An arginine flanked by acidic residues marks this site on bacterial acyl carrier protein, where exposed loops border a largely hydrophobic helical surface. The binder was a nanobody.

Target sequence: MGRKITFEEFRRIIAEELDVDESQVVPEASFVEDLLADSIRLVEMMLRLEEMGITIPVDVAWEVRTVGDAYRFYAEQVGGRTGP

Starting nanobody: EVQLVESGGGVVQPGRSLRLSCAASGFTLSDFDMHWVRQAPGKGLEWIGNIDEGGTKNYNPSLKSLVTISRDDSTNTLYLQMNSLRAEDTAIYYCARFAIYDGDGGYSFFMLSWGKGTLVTVSS

Here is the predicted structure of the unmutated complex.
């Protein structure tokens, strides 16, 4: 099944990994300031995103600010992005 | 420039122990939350554990009895000690640095910096 998950499915995964109420996981929410995620939860979230098709770059820092940024990054990778 | 270089991988027999190293440069290792992660062939990434700035260690519950994380501040090196190795421990092992930075407009980013990995093969 290569179907891209919806934002609603994505936010549920984020809420589960970060142990926050799903209602807090809106596109504008900052992982650090709004969701108050610690490093272990953020790292585990990033690993979960890899399972969903987001490649964690080796040798390049992956900078993430908001839930919407993360979903856009995921959607671009899974939604048929080809080549670099 | 932040650099992380893992070493110490290789072929090892089941039941043996192995210590992996992660040499850090461009930053002081003890100022950051450092993680070990691995990827077995054909599988996703698996979190092994971390050691935070204060020296507190946390481990994946399924690996807790097999692994110990430590660091040597004098050599700026992170270690992963693995014991009683099994075939399923065959993987590429990565160290990673977690950091938070302030950005424009008062927004914060988190960033994960990865090493290139070192391969451990557990085989008779």
């Amino acid at each position: 099944m290569g179907r891209k998950i919806t934002f609603e499915e994505f936010r549920r995964i984020i809420a589960e990994e970060l142990d926050v109420d799903e209602s807090q996981v809106v596109p504008e929410a900052s992982f650090v300031e709004d969701l108050l995620a610690d490093s272990i939860r953020l790292v585990e979230m990033m690993l979960r995103l890899e399972e969903m098709g987001i490649t964690i770059p080796v040798d390049v820092a992956w900078e993430v600010r908001t839930v919407g940024d993360a979903y856009r990054f995921y959607a671009e990778q899974v939604g048929g992005r080809t080549g670099p | 420039e932040v650099q992380l270089v893992e070493s110490g991988g290789g072929v090892v027999q089941p039941g043996r122990s192995l210590r992996l190293s992660c040499a850090a440069s461009g930053f002081t290792l003890s100022d950051f939350d450092m993680h070990w992660v691995r990827q077995a062939p054909g599988k996703g990434l698996e979190w092994i554990g971390n050691i935070d700035e204060g020296g507190t260690k946390n481990y994946n519950p399924s690996l807790k009895s097999l692994v110990t994380i430590s660091r040597d501040d004098s050599t700026n090196t992170l270690y992963l000690q693995m014991n009683s190795l099994r075939a399923e421990d065959t993987a590429i092992y990565y160290c990673a640095r977690f950091a938070i930075y302030d950005g424009d407009g008062g927004y914060s980013f988190f960033m994960l910096s990865w090493g290139k990995g070192t391969l451990v093969t557990v085989s008779s």

All structures and binding changes were computed by a predictive model, not measured. Numbering runs sequentially along each chain rather than by an antibody scheme, and every mutation was in the binder.

At the start, the binder's CDR1 and CDR2 loops met the target helix around Ser39 and Ile40. CDR3 reached from that helix to the target loops bearing Glu33, Glu63 and Arg65. This design was the first running best.

## Candidate 1

With F98K, I100F and Y107F in CDR3, the binder was predicted to bind far more loosely. The original residues had touched target Ser39 and Leu42, Val32, and Arg65, respectively. The variant had no reliable pose, although a charged lysine beside target Leu42 was a plausible liability.

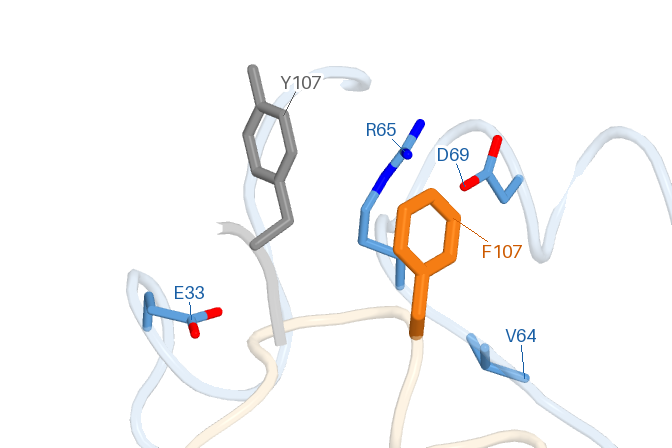
Y107F is overlaid on the earlier pose, with the old side chain gray, the new one orange and target Glu33, Val64, Arg65 and Asp69 blue. In every panel, a dashed line is a polar contact in that particular model; the text goes by what most predictions agree on, which may be fewer bonds.

## Candidate 2

The F98Y, G106Y and F109Q variant brought no clear predicted gain or loss and was not retained. In CDR3, Tyr98 still met target Ser39 and Leu42, Gln109 still met target Glu63 and Arg65, and Tyr106 found no stable partner. Position 109 apparently did not need an aromatic ring.

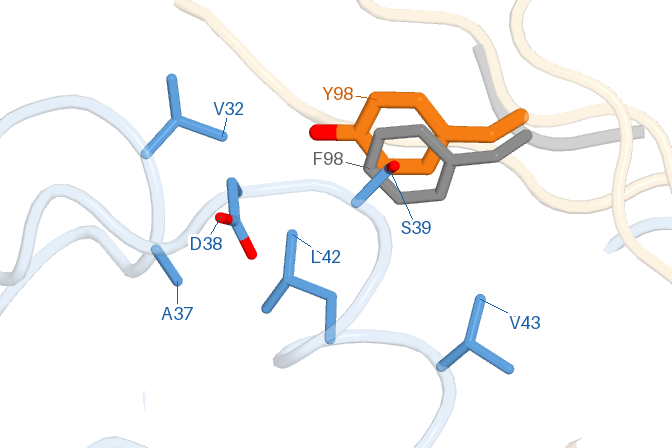
F98Y is shown among target Val32, Ser39, Leu42 and Val43.

## Candidate 3

The effect of S108H and M111Y in CDR3 was to leave predicted binding about as it was, and neither was kept. Binder His108 preserved serine's contact with target Val32 and a hydrogen bond to target Glu33. Binder Tyr111 gave up methionine's contacts with target Ala61 and Glu63, suggesting that these were dispensable.

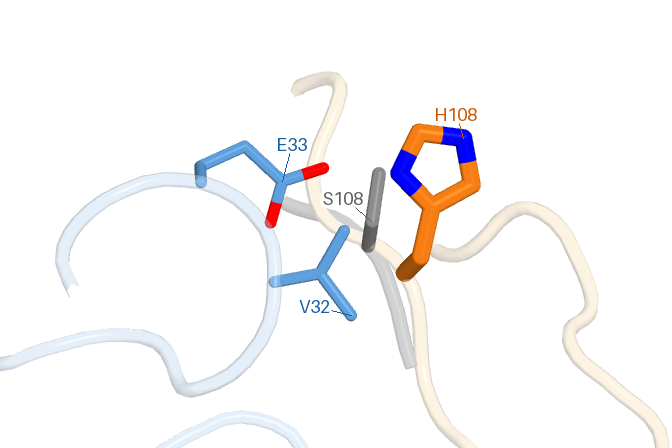
S108H is shown beside target Val32 and Glu33.

## Candidate 4

The verdict on H35Y, M111Y and L112E was greatly reduced predicted binding, with no dependable pose. His35 in CDR1 had rested against target Ser39, Ile40 and Val43, and Leu112 in CDR3 against target Val43 and Met46. Since M111Y had been tolerated in candidate 3, extra bulk at 35 or charge at 112 was the likelier cause.

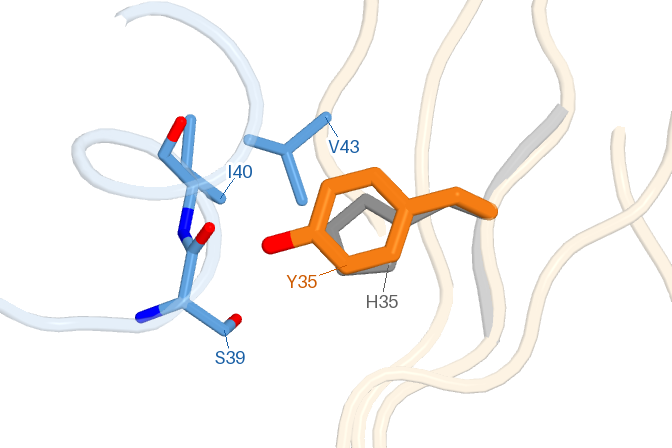
H35Y is overlaid on the earlier pose near target Ser39, Ile40 and Val43.

## Candidate 5

Once H35L, F110H and L112V were introduced, the binder was expected to hold the target far more weakly and could not be placed reliably. All three positions had contacted the target helix, with CDR3 Phe110 lying among target Phe31, Leu42 and Val64. A polar histidine probably suited that hydrophobic cluster poorly, but its effect was not isolated.

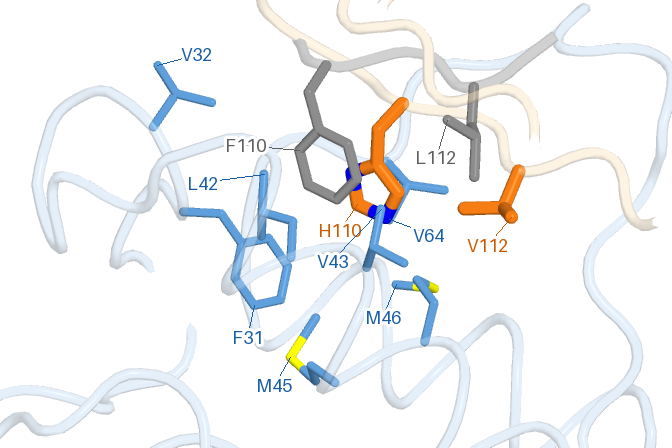
F110H and L112V are shown with target Phe31, Leu42, Val43, Met46 and Val64.

## Candidate 6

The N50I and F98R variant was dropped, with far weaker predicted binding and no trustworthy pose. Asn50 in CDR2 had touched target Ile40, and binder Phe98 had touched target Ser39 and Leu42. As in candidate 1, a positive charge at 98 may have been costly to bury.

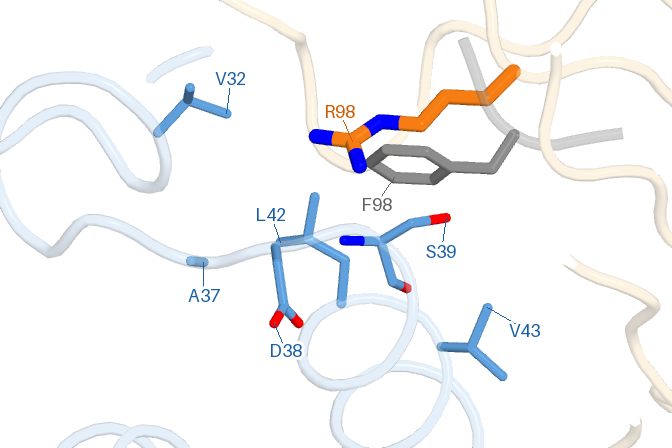
F98R is shown near target Asp38, Ser39, Leu42 and Val43.

## Candidate 7

Together, D33E in CDR1 and F109Y in CDR3 left predicted binding essentially unchanged, so the starting design remained the running best. The longer acid at binder position 33 still hydrogen-bonded to target Ser39. Binder Tyr109 stayed against target Arg65 while exchanging target Glu63 for Val64, as might be expected of a conservative change.

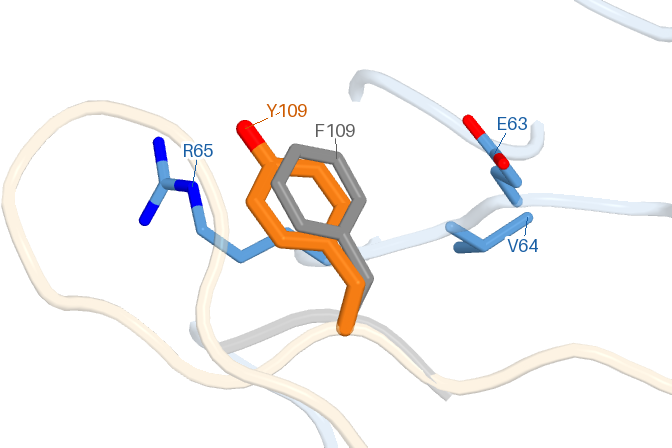
F109Y is shown against target Glu63, Val64 and Arg65.

## Candidate 8

For F98L, F109S and M111S in CDR3, the verdict was improved predicted binding, and this candidate became the running best. Binder Leu98 remained hydrophobic, touching target Ser39 and Val43. Binder Ser109 replaced ring packing on target Glu63 with a hydrogen bond and kept contact with Arg65, while binder Ser111 only grazed Glu63. Small polar side chains may have suited this charged loop, although no single mutation could be credited.

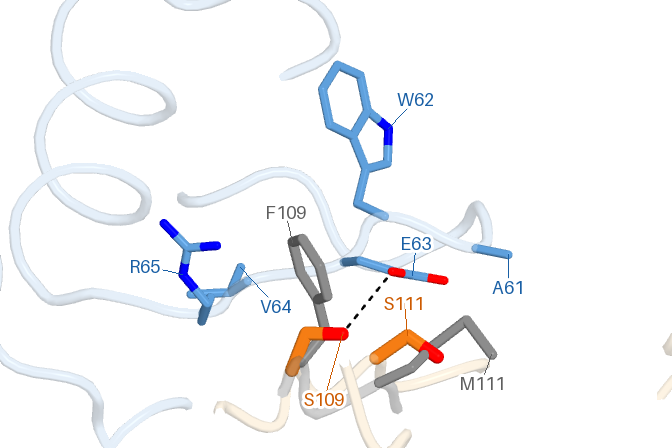
F109S and M111S are shown along the target loop from Ala61 to Arg65.

## Candidate 9

With D33A, K57T and S109G in place, the binder was predicted to bind more loosely than the running best. Binder Ala33 lost the hydrogen bond to target Ser39, and binder Gly109 lost the one to target Glu63. Position 57 in CDR2 made no lasting contact either way. The lost bonds probably outweighed a new one between binder His35 and target Ser39.

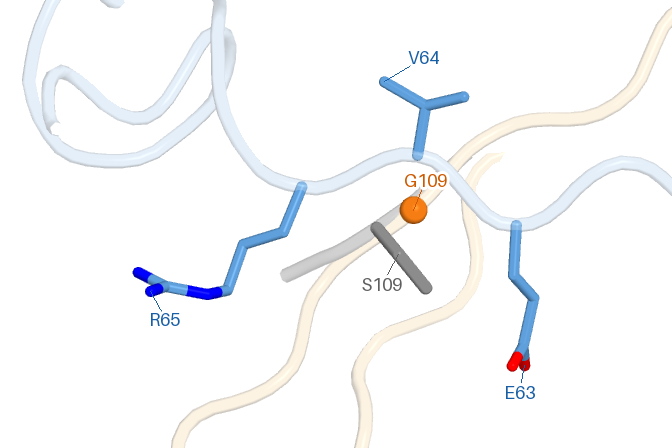
S109G is shown beside target Glu63, Val64 and Arg65.

## Candidate 10

The S108N and S109F variant was rejected for much weaker predicted binding. Binder Asn108 kept a side-chain hydrogen bond to target Glu33 but lost the backbone one. Binder Phe109 lay against target Glu63 without serine's hydrogen bond, and binder Tyr101 and Tyr107 also lost contacts. Poorer polar pairing at both target loops was a likely explanation.

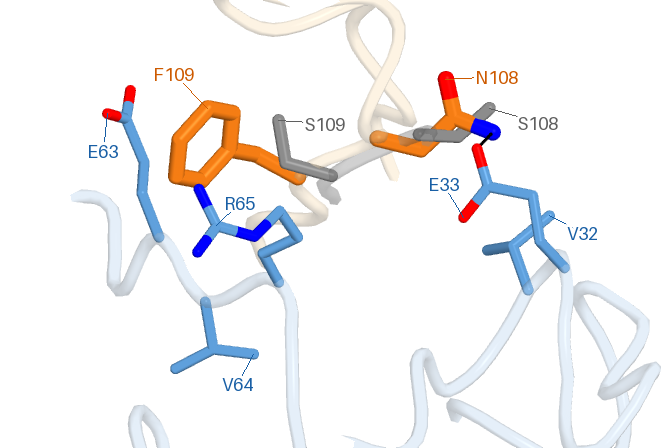
S108N and S109F are shown with target Val32, Glu33, Glu63 and Arg65.

## Candidate 11

The effect of N50S, F110L and S113D was to reduce predicted binding. The shorter binder Ser50 scarcely reached target Ile40, and CDR3 position 113 remained peripheral. Binder Leu110 kept the backbone hydrogen bond to target Val64 and gained Val32, but lost the ring's packing against target Met46 and Val64. Phenylalanine seemed to fill this hollow better.

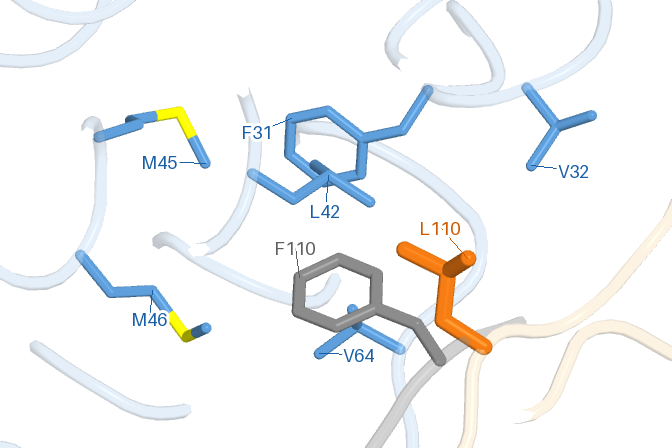
F110L is shown among target Phe31, Val32, Leu42, Met46 and Val64.

## Candidate 12

The verdict on K57T, S109F and S111M was weaker computed binding. Binder Thr57 made no steady contact. The restored binder Phe109 and Met111 packed along target Ala61, Glu63 and Arg65, but the hydrogen bond to Glu63 disappeared. Because Leu98 was still in the binder, this suggested that one or both serines had contributed to the gain in candidate 8.

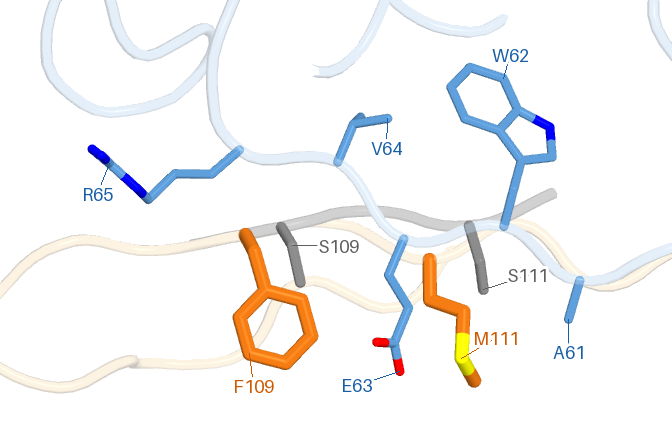
S109F and S111M are shown along target residues Ala61 to Arg65.

## Candidate 13

Once F32D, Y101D and G105D were introduced, the binder was predicted to bind more tightly and became the running best. CDR3 Asp105 formed a salt bridge with target Arg65, where glycine had had no stable partner. Binder Asp101 replaced tyrosine's packing on target Glu63 with a potentially repulsive pairing of acids, and CDR1 position 32 stayed out of contact. The salt bridge was the most plausible source of the gain.

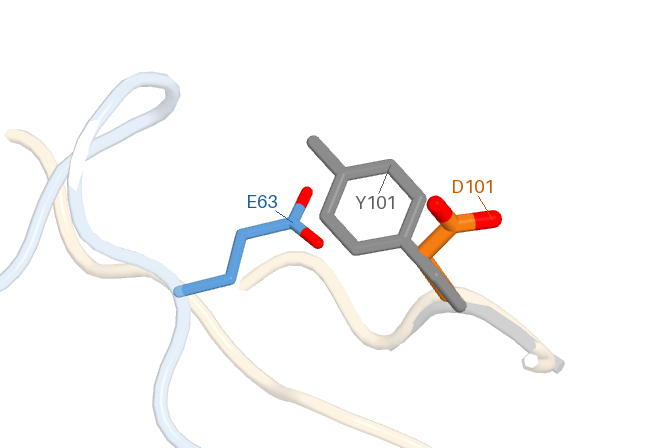
Y101D is shown next to target Glu63.

## Candidate 14

The D33T, R97I and L112T variant was discarded, with far poorer predicted binding and a shifted pose. Binder Thr33 lost the hydrogen bond to target Ser39, and CDR3 Ile97 lost a marginal contact with target Val60. Binder Thr112 left target Met46 and hydrogen-bonded to target Trp62. These new bonds apparently could not offset the disturbed fit along the helix.

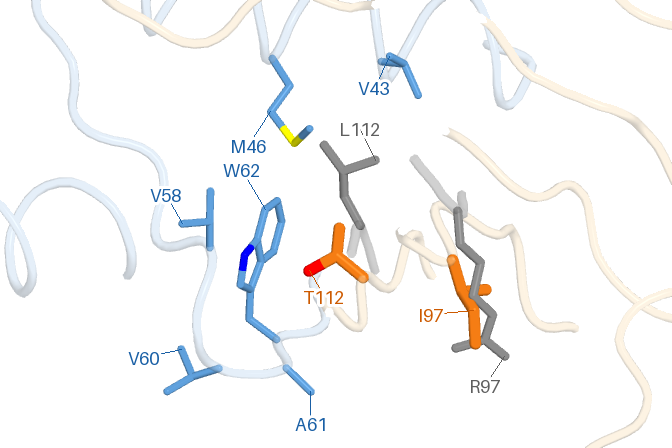
L112T and R97I are shown with target Val43, Met46, Val60 and Trp62.

## Candidate 15

Together, D33E and S111H sharply reduced predicted binding. The binder's new glutamate kept the hydrogen bond to target Ser39, though not the packing. Binder His111 traded contact with target Asp59 for a hydrogen bond to the backbone of Trp62. Tolerance of D33E in candidate 7 pointed tentatively to the histidine, but the contacts did not explain so large a loss.

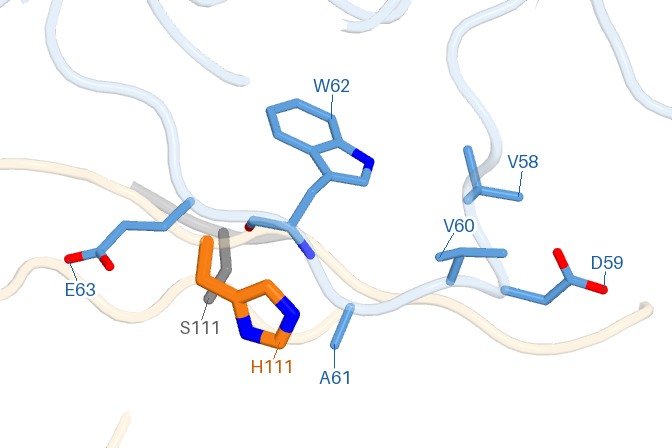
S111H is shown beside the target loop from Val58 to Glu63.

## Candidate 16

For D102K and S109D in CDR3, the verdict was stronger predicted binding, and both were carried into the running best. Binder Asp109 exchanged serine's hydrogen bond to target Glu63 for a salt bridge with target Arg65. That attraction probably outweighed repulsion from Glu63. Binder position 102 had no steady contact before or after, although its charge reversal could have acted at a distance.

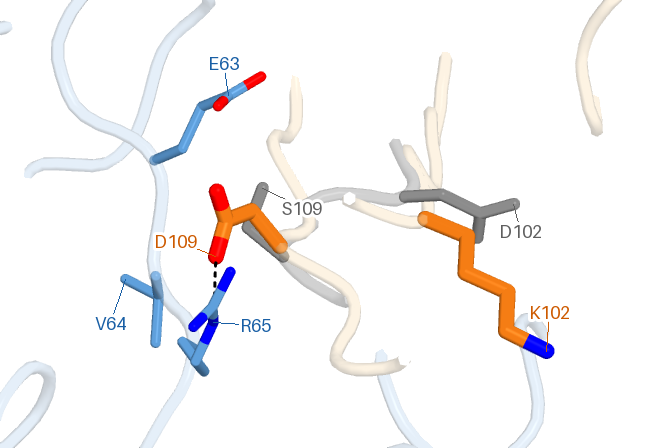
S109D and D102K are shown with target Glu63, Val64 and Arg65.

## Candidate 17

With L98I and D109H in place, the binder was expected to bind far more loosely. Binder His109 still touched target Glu63 and Arg65 but formed no salt bridge. Binder Ile98, which branches closer to the backbone than leucine, no longer reached target Leu42. Either loss could have contributed.

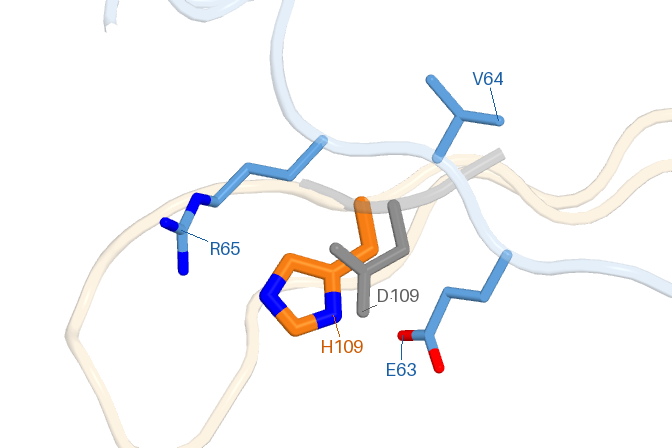
D109H is shown against target Glu63, Val64 and Arg65.

## Candidate 18

The H35L and S111Y variant was set aside for much poorer modelled binding. Binder Leu35 kept only target Val43, losing Ile40 and histidine's hydrogen bond to Ser39. Binder Tyr111 left target Asp59 and hydrogen-bonded to Glu63, while binder Leu98 lost target Leu42 and Val43. Added loop contacts again seemed a poor substitute for those on the helix.

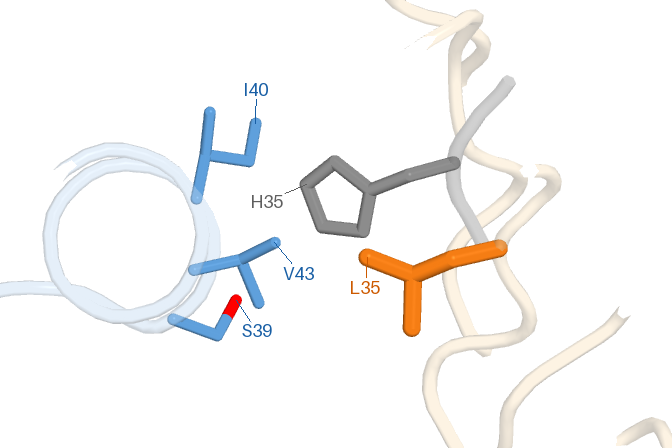
H35L is shown facing target Ser39, Ile40 and Val43.

## Candidate 19

The effect of D101Y, K102P and D109Y was a large fall in predicted binding. Both binder tyrosines lay against target Glu63, removing the close pairs of like charges, but the salt bridge from position 109 to target Arg65 was lost. That bridge may have mattered more than the repulsion. Binder Pro102 made no stable contact, though it could have constrained CDR3.

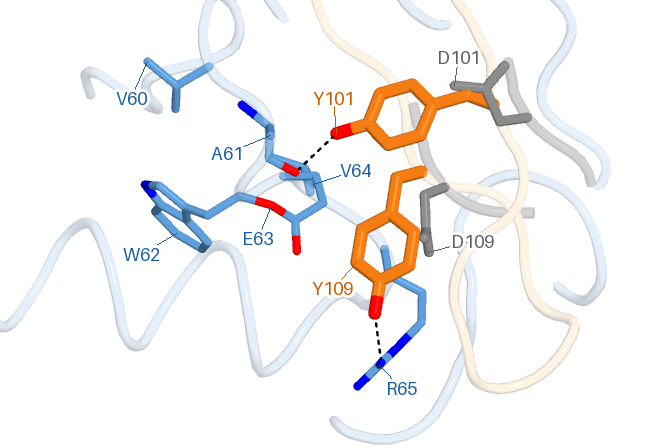
D109Y and D101Y are shown along target residues Val60 to Arg65.

## The resulting design

The overall best was candidate 16, which was predicted to bind far better than the starting nanobody. It accumulated the changes of candidates 8, 13 and 16, differing from the start by F32D, F98L, Y101D, D102K, G105D, F109D and M111S.

Final sequence: EVQLVESGGGVVQPGRSLRLSCAASGFTLSDDDMHWVRQAPGKGLEWIGNIDEGGTKNYNPSLKSLVTISRDDSTNTLYLQMNSLRAEDTAIYYCARLAIDKGDDGYSDFSLSWGKGTLVTVSS

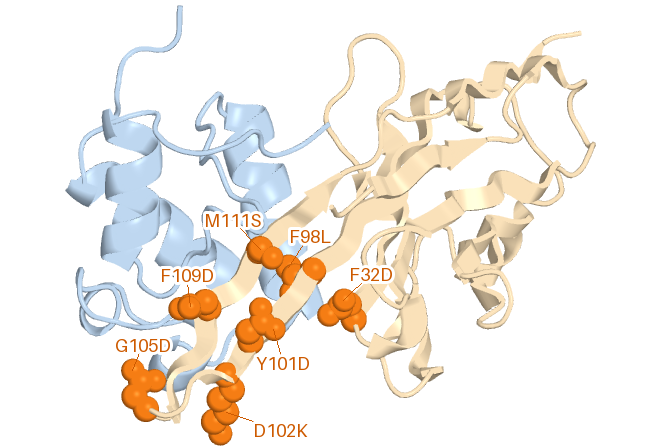
The final complex is shown with the target pale blue, the binder pale orange and side chains that differ from the start as orange spheres.

Because mutations came in groups, the preferences at individual positions remain inferences. At the target's charged loop, the predictions favored aspartates at binder positions 105 and 109, both paired with target Arg65, even with target Glu63 close by. The best design also had small serines at 108, hydrogen-bonded to target Glu33, and at 111, although larger residues were tolerated at both in the starting background.

Along the helix, the predictions favored an acid at binder position 33 and histidine at 35, both hydrogen-bonded to target Ser39. Beside these they favored hydrophobic side chains: binder Leu98 against target Leu42 and Val43, binder Phe110 among target Phe31, Leu42 and Val64, and binder Leu112 against target Met46.

The binder changes to avoid, on these predictions, were a positive charge at 98, a polar or charged residue at 112, loss of the acid at 33, replacement of His35 or Phe110, and a ring or glycine in place of a short polar side chain at 109.